# Substitutions in a two-helix minibinder against a putative aldolase

The binder covers a surface of loops and strands on a putative 4-hydroxy-4-methyl-2-oxoglutarate aldolase from Hyphomicrobiales. Exposed backbone and small nonpolar patches lie there among charged side chains.

Target sequence: MSSENNAAAAASAEIGTAVFWDAAEKIHGPWTLAHRTVESVRALRPDDHAIGPAYTIRLRRASDSSTSNREDFLRAYDEAPEGAVVVVEVQTDIGGCAMGDLVAHRLSQCKVAGVIINGAIRDLVGLKQIAPPTWYREITMAGPISREITVEVGVDVTVGGAVIRSGDLVCADVDGVFVTPKNEAAKIQEKAREIVAKEAVINARLAAGEDLRTILLGQAEPAH

Starting binder, 64 residues: MSRRERIIKLLIEELIFTTESLYELLAEVKSKGSVDDYSAETIISIIEQIKEYADTLVKALKER

All structures and binding outcomes here are computational estimates, and none has been measured. Each variant is made from and compared with the current lead, initially the starting binder. Substitutions are always in the binder.

## The first helix and the target's loops

With threonine in place of Leu11, the predicted effect is large and positive. The leucine, on the first helix, has no steady partner, whereas threonine hydrogen-bonds to target Thr92. Binder Leu10 also settles against Thr92 and binder Ser21 gains contact with target Ala34, although binder Arg3 lets go of target Gly95. A small hydroxyl side chain appears to suit this polar loop better than a larger hydrocarbon. This variant becomes the current lead.

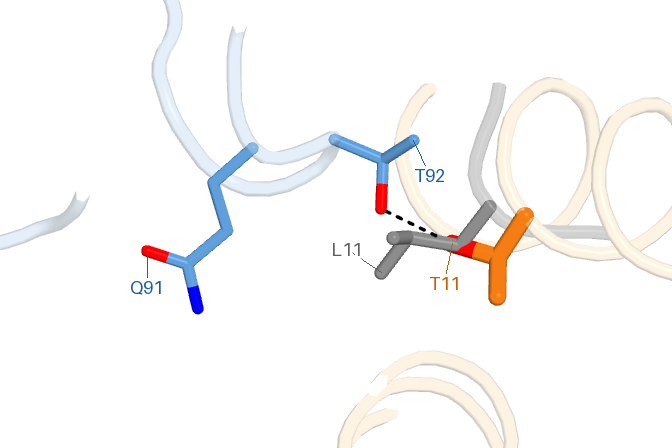
Threonine in place of Leu11 beside target Gln91 and Thr92, with the old side chain gray, the new one orange and target residues blue. These views use one predicted model apiece and draw its polar contacts as dashes; the text follows the consensus of the predictions, so the two can differ.

Arginine in place of Ser21 is computed to be strongly unfavorable. The serine hydrogen-bonds to the target backbone at Ala34, His35 and Gly161, tying two loops together. Arginine keeps the Ala34 bond and reaches target Thr37 but loses the other two, and binder Glu14 and Glu24 each lose a backbone bond as well. The long side chain probably cannot fit without disturbing its neighbors, and Ser21 stays.

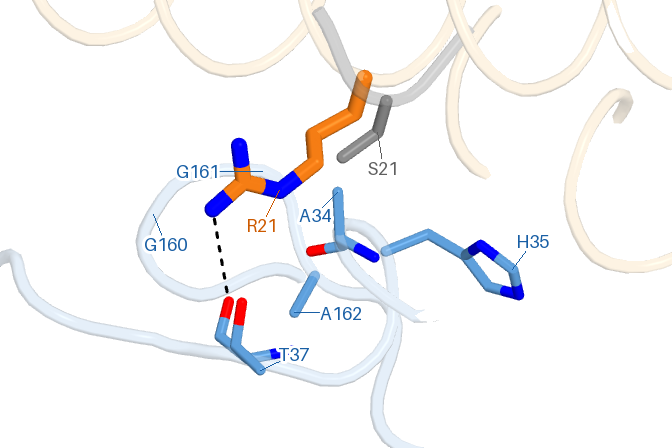
Arginine in place of Ser21, near target Ala34, His35, Thr37 and Gly161.

Methionine in place of Glu24, together with glutamate in place of Thr56, has a negative predicted effect. Glu24 hydrogen-bonds to the backbone of target Leu33 and Ala34, while methionine retains only the packing against target Trp31. On the second helix, Thr56 merely grazes the target; glutamate bonds to target Gln91 but brings its charge close to target Asp93. The lost bonds, the repulsion or both could be responsible, and neither substitution is kept.

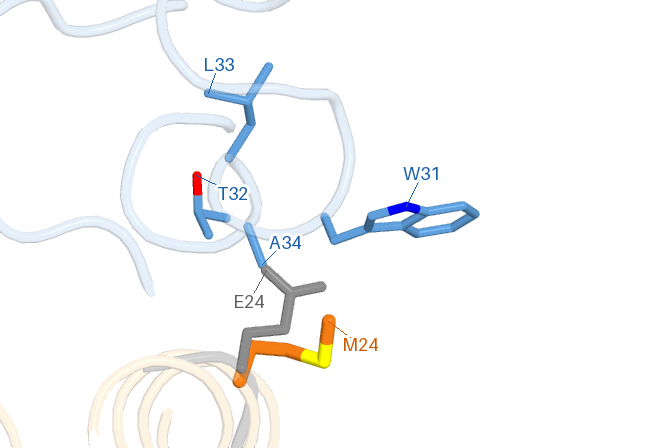
Methionine in place of Glu24, along the target loop from Trp31 to Ala34.

## The strands and their neighboring loops

A variant with aspartate in place of Tyr38 and lysine in place of Gln49 is computed to be unfavorable. Tyr38 hydrogen-bonds to target His35 and lies against both it and target Pro181. Aspartate trades all this for a bond to target Asn183. Gln49 bonds to target Arg60 and Glu89, and lysine forms a salt bridge with Glu89 but approaches the positive target Arg58. Lost ring packing and charge repulsion are both plausible costs. The current lead stands.

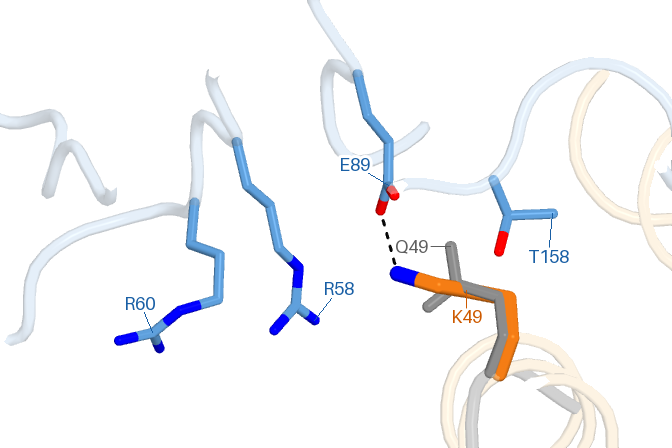
Lysine in place of Gln49, among target Arg58, Arg60, Glu89 and Thr158.

The predicted effect of tyrosine in place of Glu14 is strongly negative. From the first helix, the glutamate makes a salt bridge with target Arg137 and hydrogen bonds to target Asn118 and the Gly160 backbone. Tyrosine touches the same residues but preserves only the Asn118 bond. Aromatic packing seems a poor exchange for a carboxylate facing a positive charge and hydrogen-bond donors, so Glu14 remains.

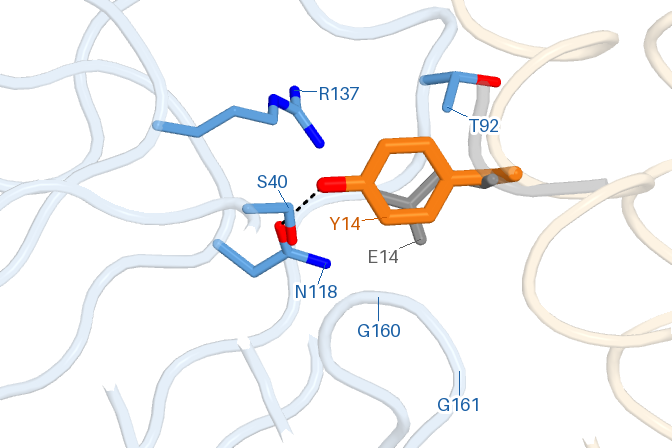
Tyrosine in place of Glu14, facing target Asn118, Arg137 and Gly160.

Leucine in place of both Ile7 and Lys59 is computed to be highly unfavorable. Position 7 rests on target Asp93 with either side chain. Leu59 removes a positive charge near target Arg61 but finds no lasting contact. Elsewhere, binder Leu10 and Thr11 lose their hold on target Thr92, and binder Arg6 loses its salt bridge to target Glu138. These indirect losses may explain the outcome, though they cannot be assigned to either substitution. Both are dropped.

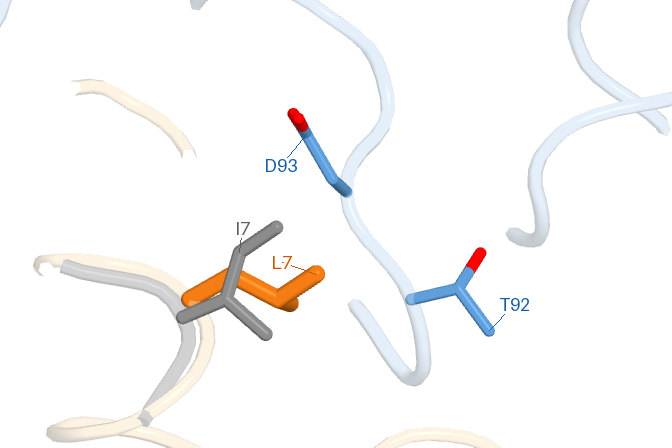
Leucine in place of Ile7, next to target Thr92 and Asp93.

With arginine in place of Phe17, the predicted effect is neutral. Both side chains lie against target Ser40 and Gly160, so arginine's long aliphatic stem can probably cover the same spot as the ring. The current lead keeps phenylalanine.

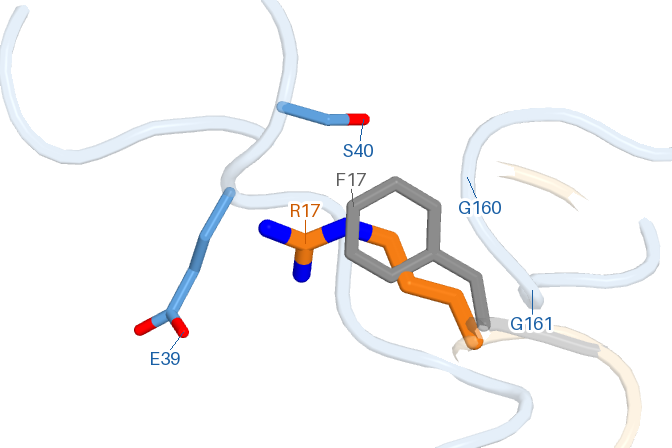
Arginine in place of Phe17, by target Ser40 and Gly160.

Combining arginine in place of Glu20 with alanine in place of Gln49 is computed to be favorable. Glu20 rests against target Ala34, which arginine only brushes. Alanine still touches target Thr158 but gives up the glutamine's bonds to target Arg60 and Glu89. Binder Arg6 gains a bond to the backbone of target Ile94, while binder Ser45 loses one to target Asp156. The contacts do not readily explain the gain, and neither substitution can be credited alone. Both join Thr11 in the current lead.

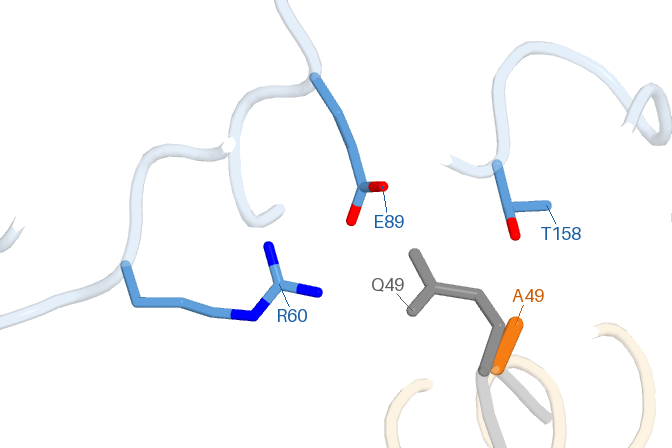
Alanine in place of Gln49, with target Arg60, Glu89 and Thr158.

## The loops at target Thr92 and Thr32

Putting leucine back in place of Thr11 has a large negative predicted effect. The hydrogen bond to target Thr92 disappears and the binder shifts on the surface. Binder Leu10 leaves Thr92, and binder Arg6 and Ser21 lose their bonds to the backbone of target Ile94 and Ala34, respectively. This mirrors the opposite substitution and suggests that Thr11, which is retained, helps seat much of the first helix.

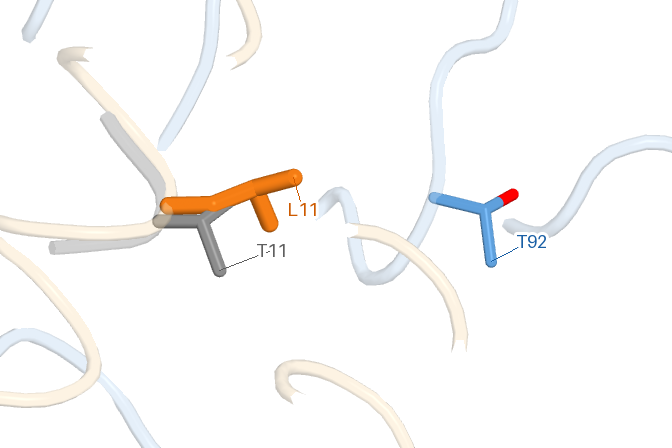
Leucine in place of Thr11, opposite target Thr92.

Methionine in place of Glu28 leaves the prediction essentially unchanged. The glutamate leans on target Thr32, and methionine makes only glancing contact there. This packing near the end of the first helix seems to contribute little, and the substitution is not carried forward.

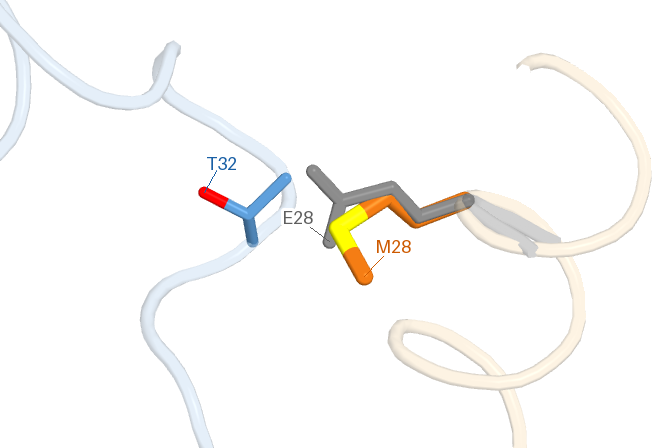
Methionine in place of Glu28, beside target Thr32.

## Around target His35 and Arg165

Aspartate in place of Thr42 is computed to be very unfavorable. The threonine, on the second helix, sits against target His35 and Val163 and hydrogen-bonds to target Arg165. Aspartate gains a salt bridge with Arg165 and a bond to His35, but it no longer covers Val163, and binder Tyr38 loses its contacts with His35. The new charge pair apparently cannot repay the lost packing and the cost of partly burying a carboxylate. Thr42 stays.

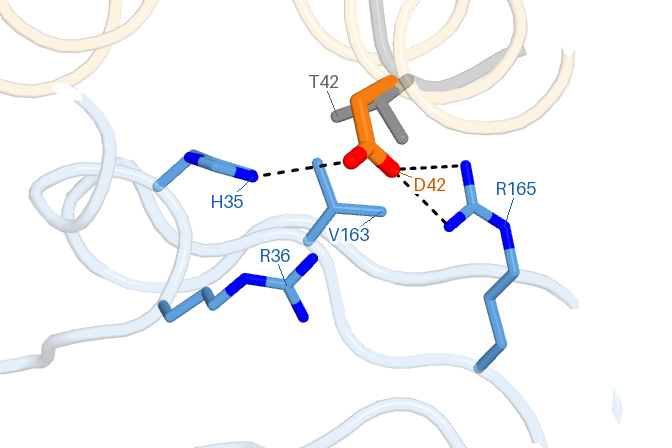
Aspartate in place of Thr42, among target His35, Val163 and Arg165.

For arginine in place of Glu24 plus isoleucine in place of Leu25, the predicted effect is negative. Arginine still touches target Trp31 and Ala34 but makes none of the glutamate's backbone bonds, consistent with its side chain being a donor rather than an acceptor. Isoleucine scarcely reaches target His35, where leucine packs, and binder Ser21 and Tyr38 also lose contacts with that histidine. The pair seems to loosen the grip on this loop and is set aside.

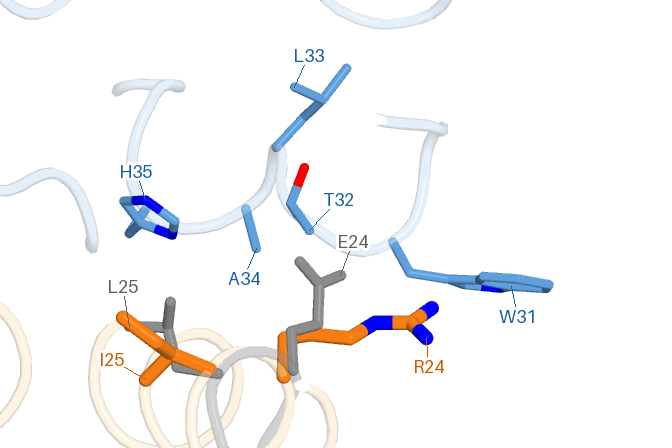
Arginine in place of Glu24 and isoleucine in place of Leu25, along target Trp31 to His35.

Lysine in place of Arg6 with serine in place of Tyr38 is computed to be strongly unfavorable. In the current lead, Arg6 links the backbone of target Ile94 with target Glu138, and Tyr38 covers target His35 and Pro181. The variant cannot be placed reliably on the target, so its contacts are unknown. Lysine offers fewer hydrogen-bond donors and serine lacks the ring, which might weaken two separate parts of the interface at once. Neither is adopted.

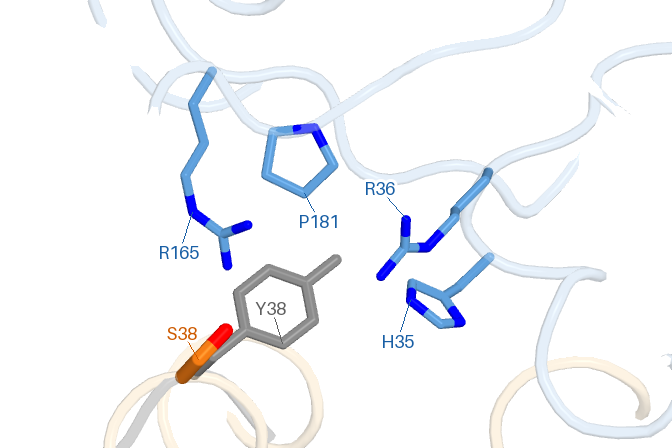
Serine in place of Tyr38, with the variant laid onto the current lead's pose, near target His35 and Pro181.

Tyrosine in place of Thr42 and asparagine in place of Ser45 together have a neutral predicted effect. Tyrosine loses the threonine's hydrogen bond to target Arg165 but lies against that residue and still covers target His35 and Val163. Asparagine keeps the serine's contact with Val163 and adds a bond to target Asp156, while binder Glu41 gains a salt bridge with Arg165. Set beside the aspartate variant, this suggests that packing matters more at position 42 than a polar bond to Arg165, although the added contacts may mask a cost. The current lead is unchanged.

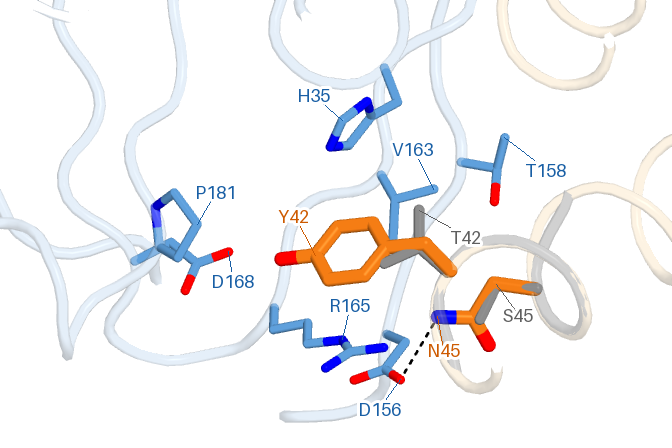
Tyrosine in place of Thr42 and asparagine in place of Ser45, with target His35, Asp156, Val163 and Arg165.

## The loops at target Glu138 and Trp31

Isoleucine in place of Leu10, paired with methionine in place of Glu24, is computed to make little difference. Isoleucine keeps the leucine's contacts with target Thr92 and Arg137 but not Glu138, and binder Tyr53 comes to rest on Thr92. Methionine again touches only target Trp31. Losing the Glu24 backbone bonds is therefore tolerable in this setting, which hints that Glu56 contributes to the earlier result with Met24, though the backgrounds differ. Neither substitution is kept.

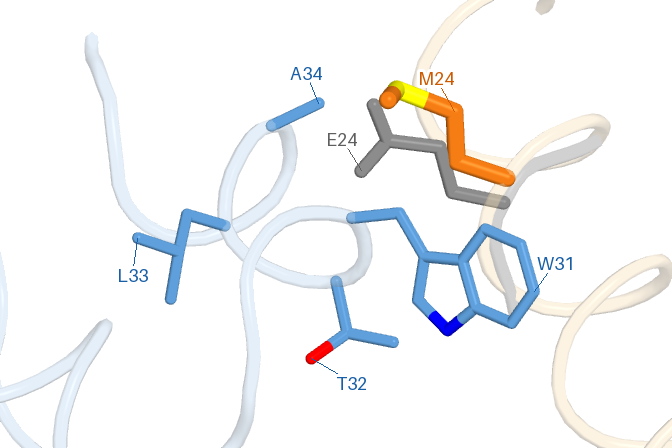
Methionine in place of Glu24, beside target Trp31, Thr32, Leu33 and Ala34.

## The whole interface

The best design overall has threonine in place of Leu11, arginine in place of Glu20 and alanine in place of Gln49. It is computed to be far more favorable than the starting binder, and its interface is predicted with confidence.

Final sequence: MSRRERIIKLTIEELIFTTRSLYELLAEVKSKGSVDDYSAETIISIIEAIKEYADTLVKALKER

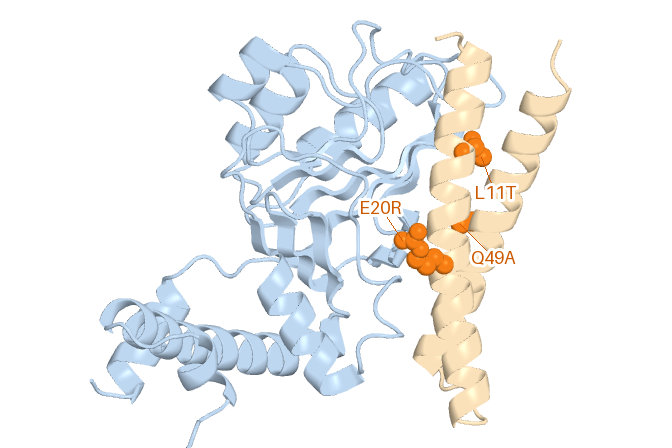
The final complex, with the target pale blue, the binder pale orange and the side chains that differ from the start as orange spheres.

On the binder's first helix, the predictions favor closely fitted polar groups: threonine at 11 for target Thr92, glutamate at 14 for target Arg137 and Asn118, and a small serine at 21 for the backbone of two target loops. On the second helix, they favor an uncharged residue at 42 that covers target His35 and Val163. Evidence from paired substitutions, which is less direct, supports keeping binder Arg6, Ile7, Leu25 and Tyr38, and using Arg20 together with Ala49. Binder positions 17 and 28 each tolerate the one alternative tried.

The predictions disfavor leucine at binder position 11, tyrosine at 14, a long arginine at 21 and aspartate at 42. They also suggest caution about placing like charges near target Asp93 or Arg58, and about gaining a salt bridge at the expense of packing around target His35.